Client: The site on NrdR, a bacterial transcriptional repressor, mixes greasy side chains with charged ones across helices and loops. How does a small binder cover the greasy parts without leaving charges stranded away from water?

The target sequence is: MRCPFCGGSEDKVMETRVSRDGGEIRRRRECESCARRYTTYERIEESMPLVVKNDGRREPFDRAKIEHGLMAAVAKRPVSRDQVAALALEVEREIADLGVSEIASRDIGERVLPRLRAVDQVAYVRFASIYRDFRDLEGFEKELDALRNDTGPHPISDERTDKHVAIDPAERTG

The starting minibinder, 82 residues long, is: SRRKYRITKIYAWFLFNRIAAKYTDDPDDKKRAEKNIESAKKEAEKYGVADKLEKLGKEFDEDPDKSILKFLELVAMLLKML

Folding the sequences together gives this model.
């Protein structure tokens, strides 16, 4: 390591400590040229993908944006801030593990949706409205046809949850 | 029934875009949702269901969460029709 005091390139490690979660190594070093001591930290470099928005723009990945969207979706719902934070962290970790350089905004939403559905059905629909971009009625129709034909790789749409929702059959046209 | 399917699709599309317009914080997505709402109103006029679509809009304004549950019911109906 280059010494921050004299620019010497040789040092010896005096002490090594690993953080409680094992994700960071703290090393105390002594420069062999000037004998001054300094501390370095070693961690895995996390490289999150760029997010490709629906209009083709690219943005840095930002977990806070996922949390913000979740907080809007769960407004006035029985969902805690801790549940929102935990969900966003799980999604961030899953995306990091993909090892990709870019990810579509829709694909992030698709990873959030099954977890959110398990927590609150109304919040799930609110959030889905943000991440499923249908430009017109034709695009919406194609999505319905894809679900019916089971052409998507995601099995979630094949079976809606078994939750009992009172269905009012009186609302019929035709 | 192709007519019933198309009308049910107009209702689902309308509600979806009302939900999107309410909850998105992206101005471009909001403008698109609002344009789609107007398109749904025009389609409803063609099928003679403009009054029912207007009623859906008022119900959404009164209780958006109840209308979200109705949207889920409409999607389930569409998937069963074909």
């Amino acid at each position: 390591m280059r010494c921050p005091f004299c620019g010497g390139s040789e040092d010896k490690v005096m002490e090594t400590r690993v953080s409680r979660d094992g994700g960071e190594i703290r090393r105390r070093r002594e420069c062999e040229s000037c004998a001054r001591r300094y501390t370095t930290y070693e961690r895995i470099e996390e490289s999150m993908p760029l997010v490709v928005k629906n209009d083709g723009r690219r943005e840095p990945f930002d977990r806070a944006k996922i949390e913000h969207g979740l907080m809007a979706a769960v407004a006035k719902r029985p969902v805690s801030r801790d549940q929102v934070a935990a969900l966003a962290l799980e999604v961030e970790r899953e995306i990091a593990d993909l090892g990709v350089s870019e990810i579509a905004s829709r694909d992030i939403g698709e990873r959030v949706l099954p977890r959110l559905r398990a927590v609150d059905q109304v919040a799930y629909v609110r959030f889905a409205s943000i991440y499923r971009d249908f430009r017109d009625l034709e695009g919406f129709e194609k999505e319905l046809d894809a679900l019916r034909n089971d052409t998507g790789p995601h099995p979630i749409s094949d079976e809606r949850t078994d939750k009992h929702v009172a269905i009012d059959p009186a609302e019929r046209t035709g | 029934s192709r007519r019933k399917y198309r009308i049910t699709k107009i209702y689902a599309w309308f509600l979806f875009n009302r939900i999107a317009a309410k909850y998105t914080d992206d101005p471009d997505d909001k403008k698109r949702a609002e344009k789609n709402i107007e398109s749904a109103k025009k389609e409803a006029e063609k099928y003679g269901v403009a009054d029912k679509l207007e009623k859906l809009g008022k119900e959404f304004d009164e209780d958006p969460d109840k209308s979200i549950l109705k949207f889920l019911e409409l999607v389930a109906m569409l998937l069963k029709m074909l």

Consultant: We can judge each variant against the current lead, the best design up to that point. All structures and outcomes here come from a model, so experiments might tell a different story.

Client: Every substitution I name is in the binder. What comes of isoleucine 19 to tyrosine with tyrosine 23 to tryptophan?

Consultant: The pair is computed to be unfavorable. In the binder's first helix, Ile19 rests against the target's Ser129, and Tyr23 lies along the target's Arg126 and hydrogen bonds to it. The larger rings may not fit, but the variant has no reliable placement to inspect.

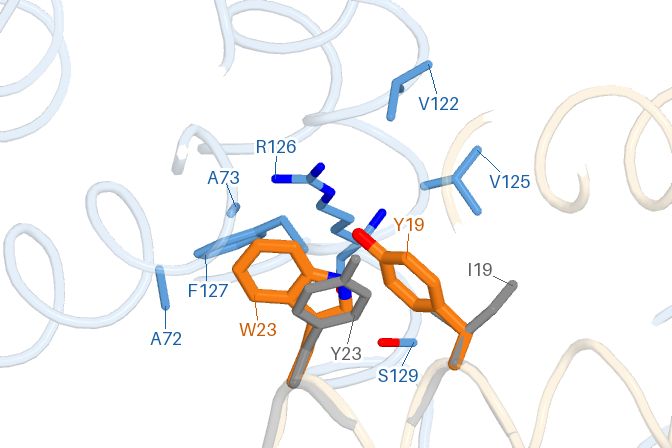
Isoleucine 19 to tyrosine and tyrosine 23 to tryptophan, overlaid on the earlier pose, with old side chains gray, new ones orange and target residues, including Arg126 and Ser129, blue. In every panel, a dashed line is a polar contact in that particular model; a bond that most other predictions lack is treated as absent in the text.

Client: And lysine 9 to alanine with alanine 20 to aspartate?

Consultant: This is expected to be a weaker binder. Binder Lys9 forms a salt bridge with target Glu141 and lies against Leu137, Phe140 and Leu144, while binder Ala20 meets target Ser129. The new pose is uncertain. Either shortening the lysine or crowding a charge against the serine could be responsible.

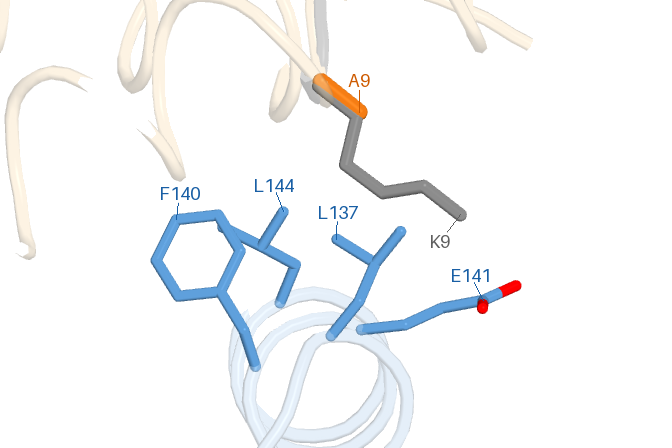
Lysine 9 to alanine, overlaid on the earlier pose beside target Leu137, Phe140, Glu141 and Leu144.

Client: What about tryptophan 13 to lysine with isoleucine 19 to tyrosine?

Consultant: Together they are predicted to diminish binding. Binder Trp13 covers the target from Phe134 through Leu137, plus Phe140, and lysine is plausibly a poor replacement for that broad ring. However, no dependable pose emerges, and the tyrosine may share the blame.

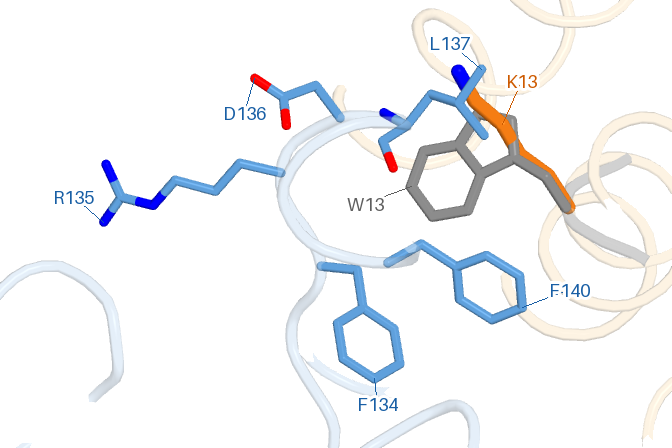
Tryptophan 13 to lysine, overlaid on the earlier pose near target Phe134, Leu137 and Phe140.

Client: How does phenylalanine 16 to glycine fare?

Consultant: It is about level by the score, so the starting design remains the current lead. Binder Phe16 touches target Ser129 and Phe134, whereas glycine only grazes Phe134. The binder shifts, bringing its Val75 against target Leu144, which may offset the loss.

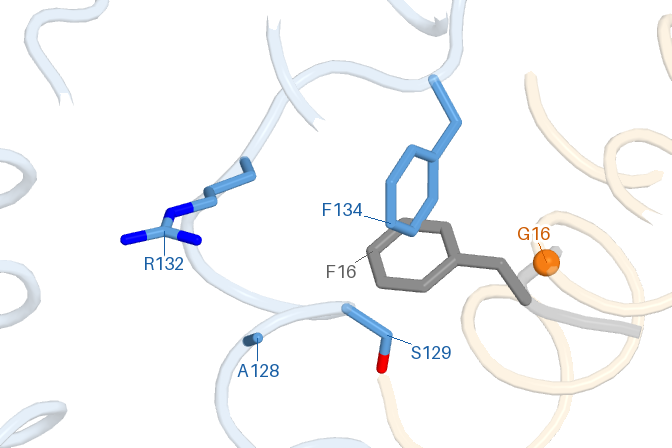
Phenylalanine 16 to glycine, with target Ala128, Ser129, Arg132 and Phe134.

Client: And aspartate 65 to alanine?

Consultant: That substitution is computed to be unfavorable. Asp65, in the binder's fourth helix, makes salt bridges to target Arg77 and Arg126 and touches Val122. The variant cannot be placed with confidence, but alanine offers those arginines no charge, which is the likely cost.

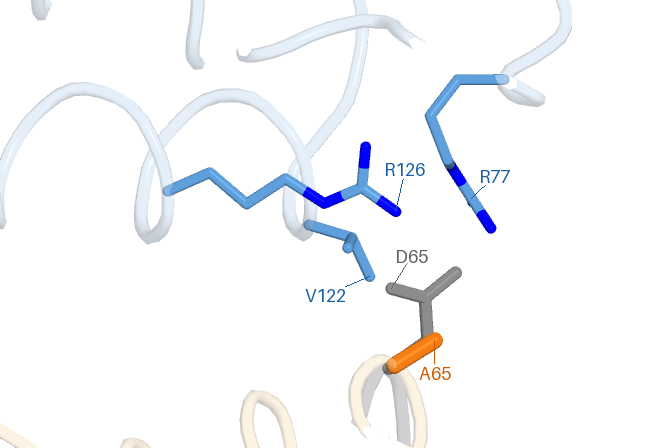
Aspartate 65 to alanine, overlaid on the earlier pose with target Arg77, Val122 and Arg126.

Client: What does leucine 82 to alanine do?

Consultant: It is predicted to boost binding, and this variant becomes the current lead. The binder's terminal residue touches target Arg148 either way. In the shifted pose, binder Tyr5 and the backbone of Leu78 hydrogen bond to that arginine, and binder Phe71 reaches target Phe140, though binder Asp25 loses its hydrogen bond to target His68. A smaller end residue may allow this resettling.

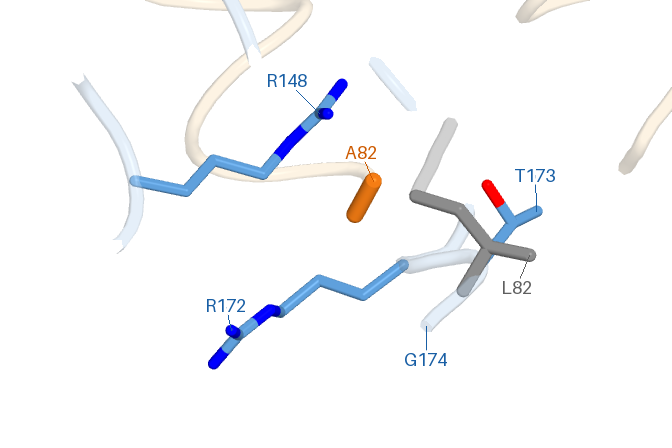
Leucine 82 to alanine, near target Arg148.

Client: How about leucine 72 to phenylalanine with methionine 81 to valine?

Consultant: The variant is inferior by the score. In the binder's fourth helix, Leu72 sits against target Gln121, Val125 and Ile156, while Met81 has no steady partner. The ring may be too bulky, but the pose is unreliable and the two effects cannot be separated.

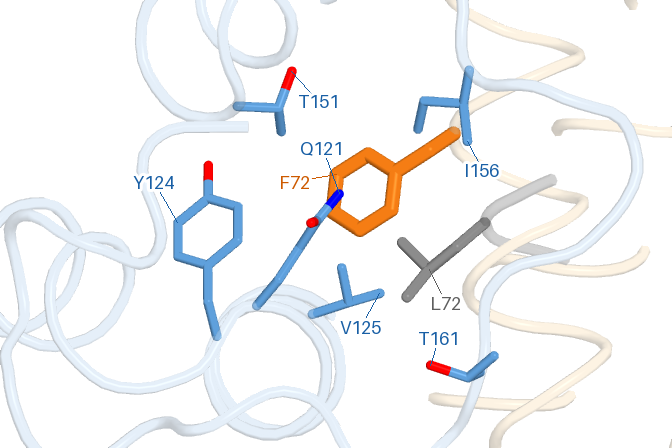
Leucine 72 to phenylalanine, with target Gln121, Val125 and Ile156.

Client: And tryptophan 13 to phenylalanine with leucine 72 to isoleucine?

Consultant: Predicted binding is essentially unchanged, and neither is carried forward. Binder Phe13 keeps target Asp136, Leu137 and Phe140 but loses Phe134, and binder Ile72 keeps target Gln121 and Val125. Similar side chains seem to preserve enough packing, even though the pose moves and the hydrogen bonds to target Arg148 disappear.

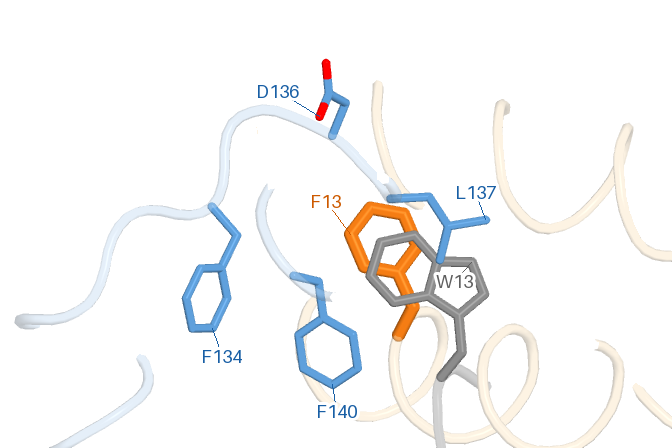
Tryptophan 13 to phenylalanine, with target Phe134, Asp136, Leu137 and Phe140.

Client: What happens with isoleucine 68 to leucine?

Consultant: A weaker binder is expected. Ile68, in the binder's fourth helix, nestles against target Val122, Val125 and Arg126, and with leucine there is no trustworthy pose. The two are equal in size but branch differently, so shape probably matters here.

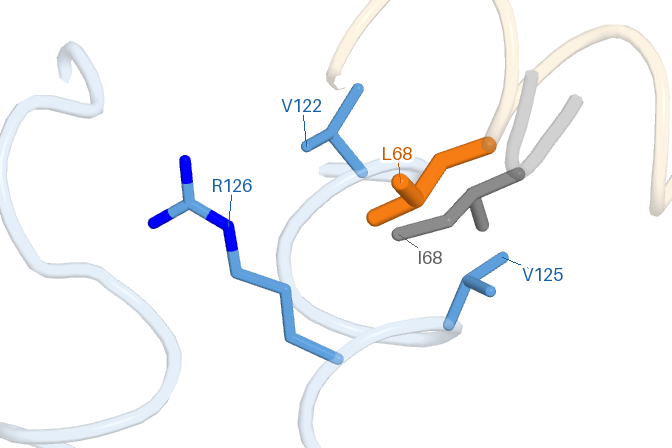
Isoleucine 68 to leucine, with target Val122, Val125 and Arg126.

Client: And lysine 9 to leucine with phenylalanine 16 to tryptophan?

Consultant: This variant is far superior by the score and becomes the current lead. Binder Leu9 gives up the salt bridge to target Glu141 but lies against Leu137, Phe140 and Glu141. Binder Trp16 retains target Ser129 and Phe134 and adds Ala128, Arg132, Phe140 and Ile156. As the pose shifts, binder Arg6 takes over the pairing with Glu141. Burying more nonpolar surface is a likely explanation, though neither substitution can be credited alone.

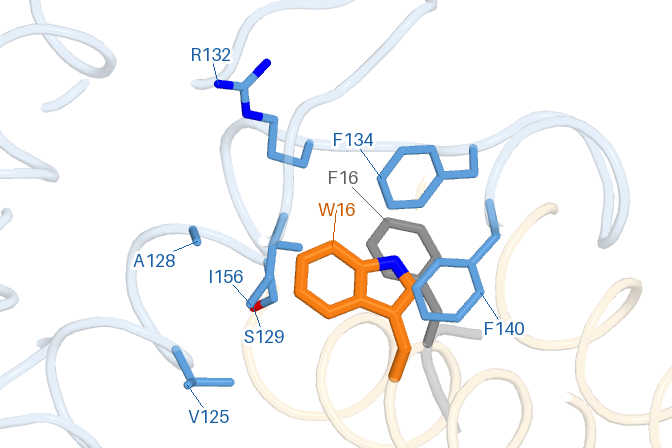
Phenylalanine 16 to tryptophan, with target Ala128, Ser129, Arg132, Phe134 and Phe140.

Client: What of aspartate 29 to lysine with leucine 79 to alanine?

Consultant: The pair is computed to be favorable, and both join the current lead. Asp29, in the binder's second helix, sits near the target's similarly charged Asp133. Lysine removes that presumed repulsion and hydrogen bonds to the backbone of target Ile130. Binder position 79 trades target Leu147 for Arg148, while binder Trp16 picks up Leu147 and binder Arg6 switches to target Glu138. Either substitution could supply the gain.

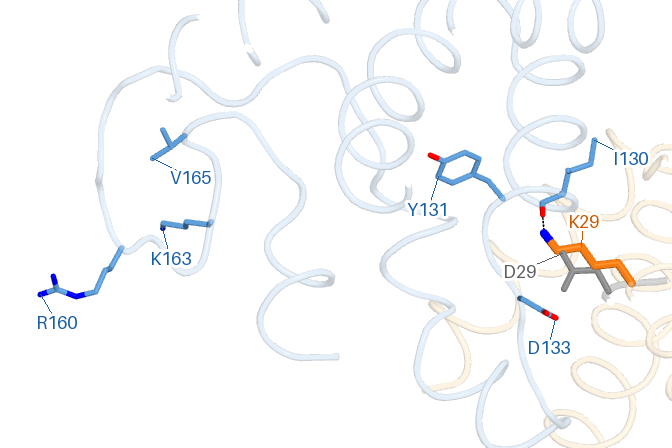
Aspartate 29 to lysine, with target Ile130, Tyr131 and Asp133.

Client: How do tyrosine 23 to aspartate and valine 75 to glutamine fare together?

Consultant: They are predicted to diminish binding. Binder Tyr23 leans on target Arg126 and Ile130, which aspartate hardly reaches, and binder Asp65 loses its salt bridge to Arg126. Binder Gln75 keeps valine's contact with target Arg148 and adds a hydrogen bond to the backbone of Leu144, apparently without making up the difference.

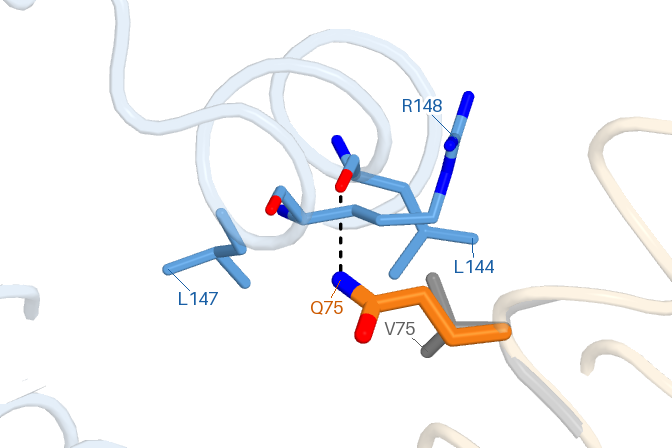
Valine 75 to glutamine near target Leu144, Leu147 and Arg148, with the old binder overlaid on the new pose.

Client: And isoleucine 68 to tryptophan with leucine 72 to glutamine?

Consultant: This is expected to be a much weaker binder. Both original side chains touch target Val125, and neither replacement does: Trp68 meets target Gln121 and Val122, while Gln72 hydrogen bonds to the backbone of target Thr151. Binder Ile19 and Phe71 also leave Val125 as the pose shifts, suggesting that a whole hydrophobic cluster comes apart.

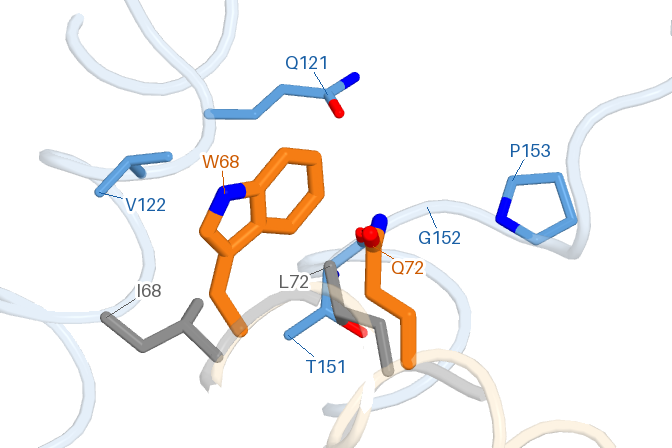
Isoleucine 68 to tryptophan and leucine 72 to glutamine near target Gln121, Val122 and Thr151, with the old binder overlaid on the new pose.

Client: What about valine 75 to tryptophan?

Consultant: By the score, it is inferior. This fourth-helix position moves its contact from target Arg148 to Leu144. The binder shifts, separating its Trp16 from target Leu147 and its Ile19 from target Val125, so the large ring may cost packing elsewhere.

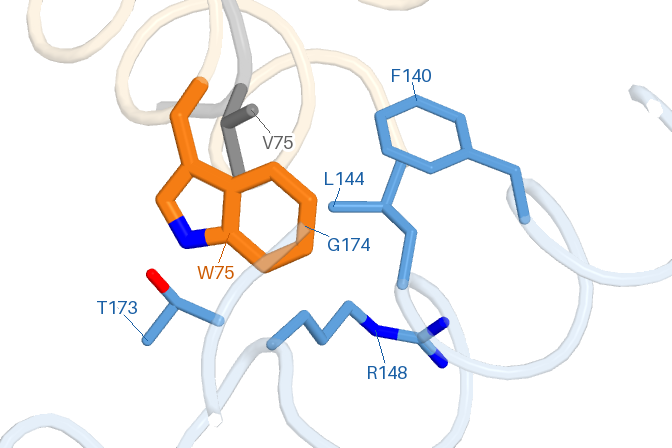
Valine 75 to tryptophan, with target Phe140, Leu144 and Arg148.

Client: And leucine 72 to tyrosine?

Consultant: It is computed to be unfavorable. Tyrosine keeps leucine's contacts with target Gln121 and Val125 and adds hydrogen bonds to target Arg117 and the Gln121 backbone. However, binder Leu69 loses target Val122, and binder Arg6 loses target Glu138. The new bonds may gain little, since they replace bonds to water.

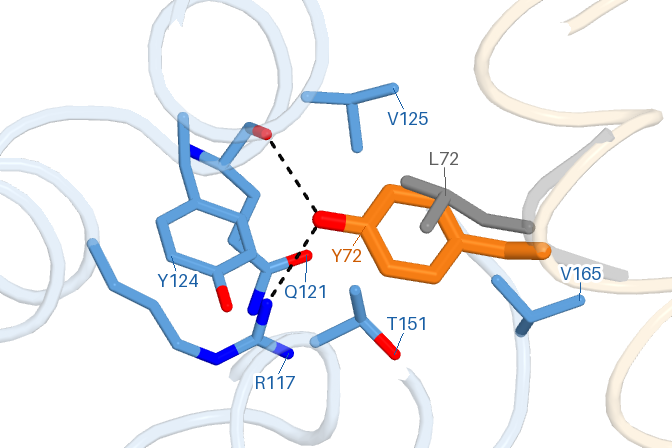
Leucine 72 to tyrosine, with target Arg117, Gln121 and Val125.

Client: What does tyrosine 47 to glutamate do?

Consultant: Predicted binding stays about the same, and the current lead stands. Neither side chain makes steady contact with the target from this spot in the binder's second helix. The salt bridge from binder Arg6 to target Glu138 drops out, suggesting that it contributes little.

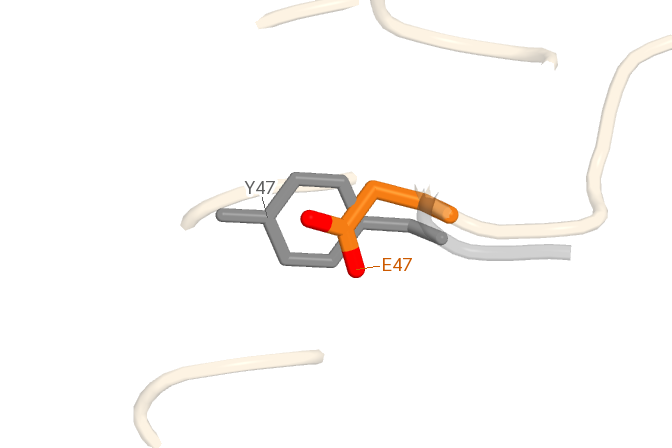
Tyrosine 47 to glutamate, with no target residue close enough to draw.

Client: And isoleucine 68 to lysine?

Consultant: That is predicted to diminish binding sharply. Binder Ile68 fits against target Val122 and Val125, whereas lysine finds no steady partner. The pose shifts, and binder Asp65 loses its salt bridge to target Arg126. A charged side chain probably cannot settle on those nonpolar valines.

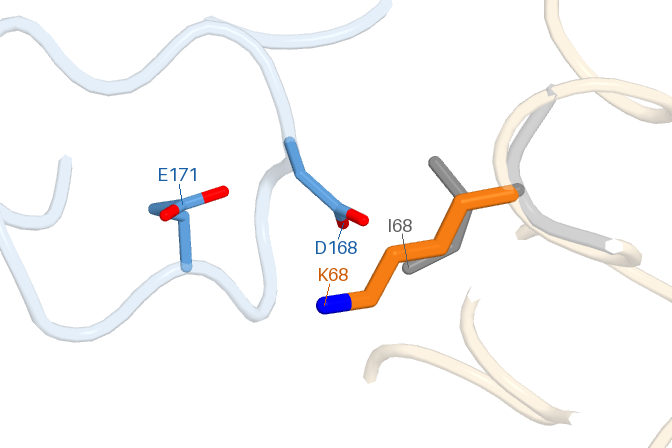
Isoleucine 68 to lysine near target Asp168 and Glu171, with the old binder overlaid on the new pose.

Client: Which design comes out best overall?

Consultant: The one combining leucine 82 to alanine, lysine 9 to leucine, phenylalanine 16 to tryptophan, aspartate 29 to lysine and leucine 79 to alanine. It is expected to be a far stronger binder than the start, and its interface is modelled with confidence.

Its sequence is: SRRKYRITLIYAWFLWNRIAAKYTDDPDKKKRAEKNIESAKKEAEKYGVADKLEKLGKEFDEDPDKSILKFLELVAMLAKMA

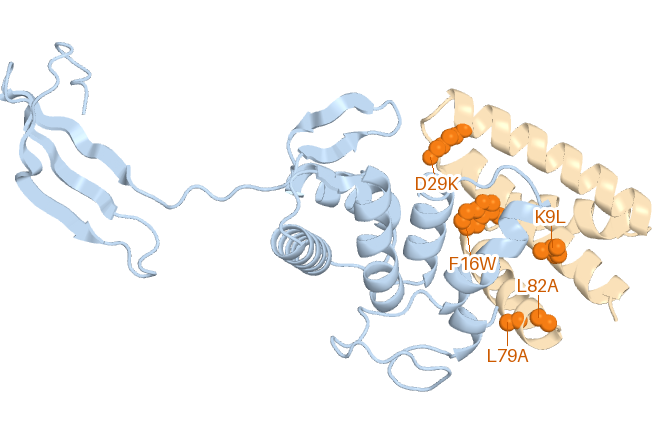
The whole final complex, with the target pale blue, the binder pale orange and side chains that differ from the start as orange spheres.

Client: So what does this target want from a binder?

Consultant: The predictions favor two hydrophobic patches with complementary charges around them. From the binder's first helix, Leu9, Trp13 and Trp16 cover the target's Phe134, Leu137 and Phe140. Position 13 appears to need an aromatic ring, and leucine at 9 and tryptophan at 16 are favored as a pair. From the fourth helix, Ile68 and Leu72 cover the region around target Val122 and Val125, with isoleucine preferred at 68 and a medium aliphatic side chain at 72. Small residues at binder positions 75, 79 and 82 suit the area near target Arg148.

Around these patches, the predictions favor binder Asp65 facing target Arg77 and Arg126, and binder Tyr23 resting on Arg126. Near target Asp133, lysine seems preferable to an acid at binder position 29, though that evidence comes from a paired change. Avoid charge or altered branching at 68, bulky rings at 72 and 75, and giving up nonpolar packing for an extra hydrogen bond.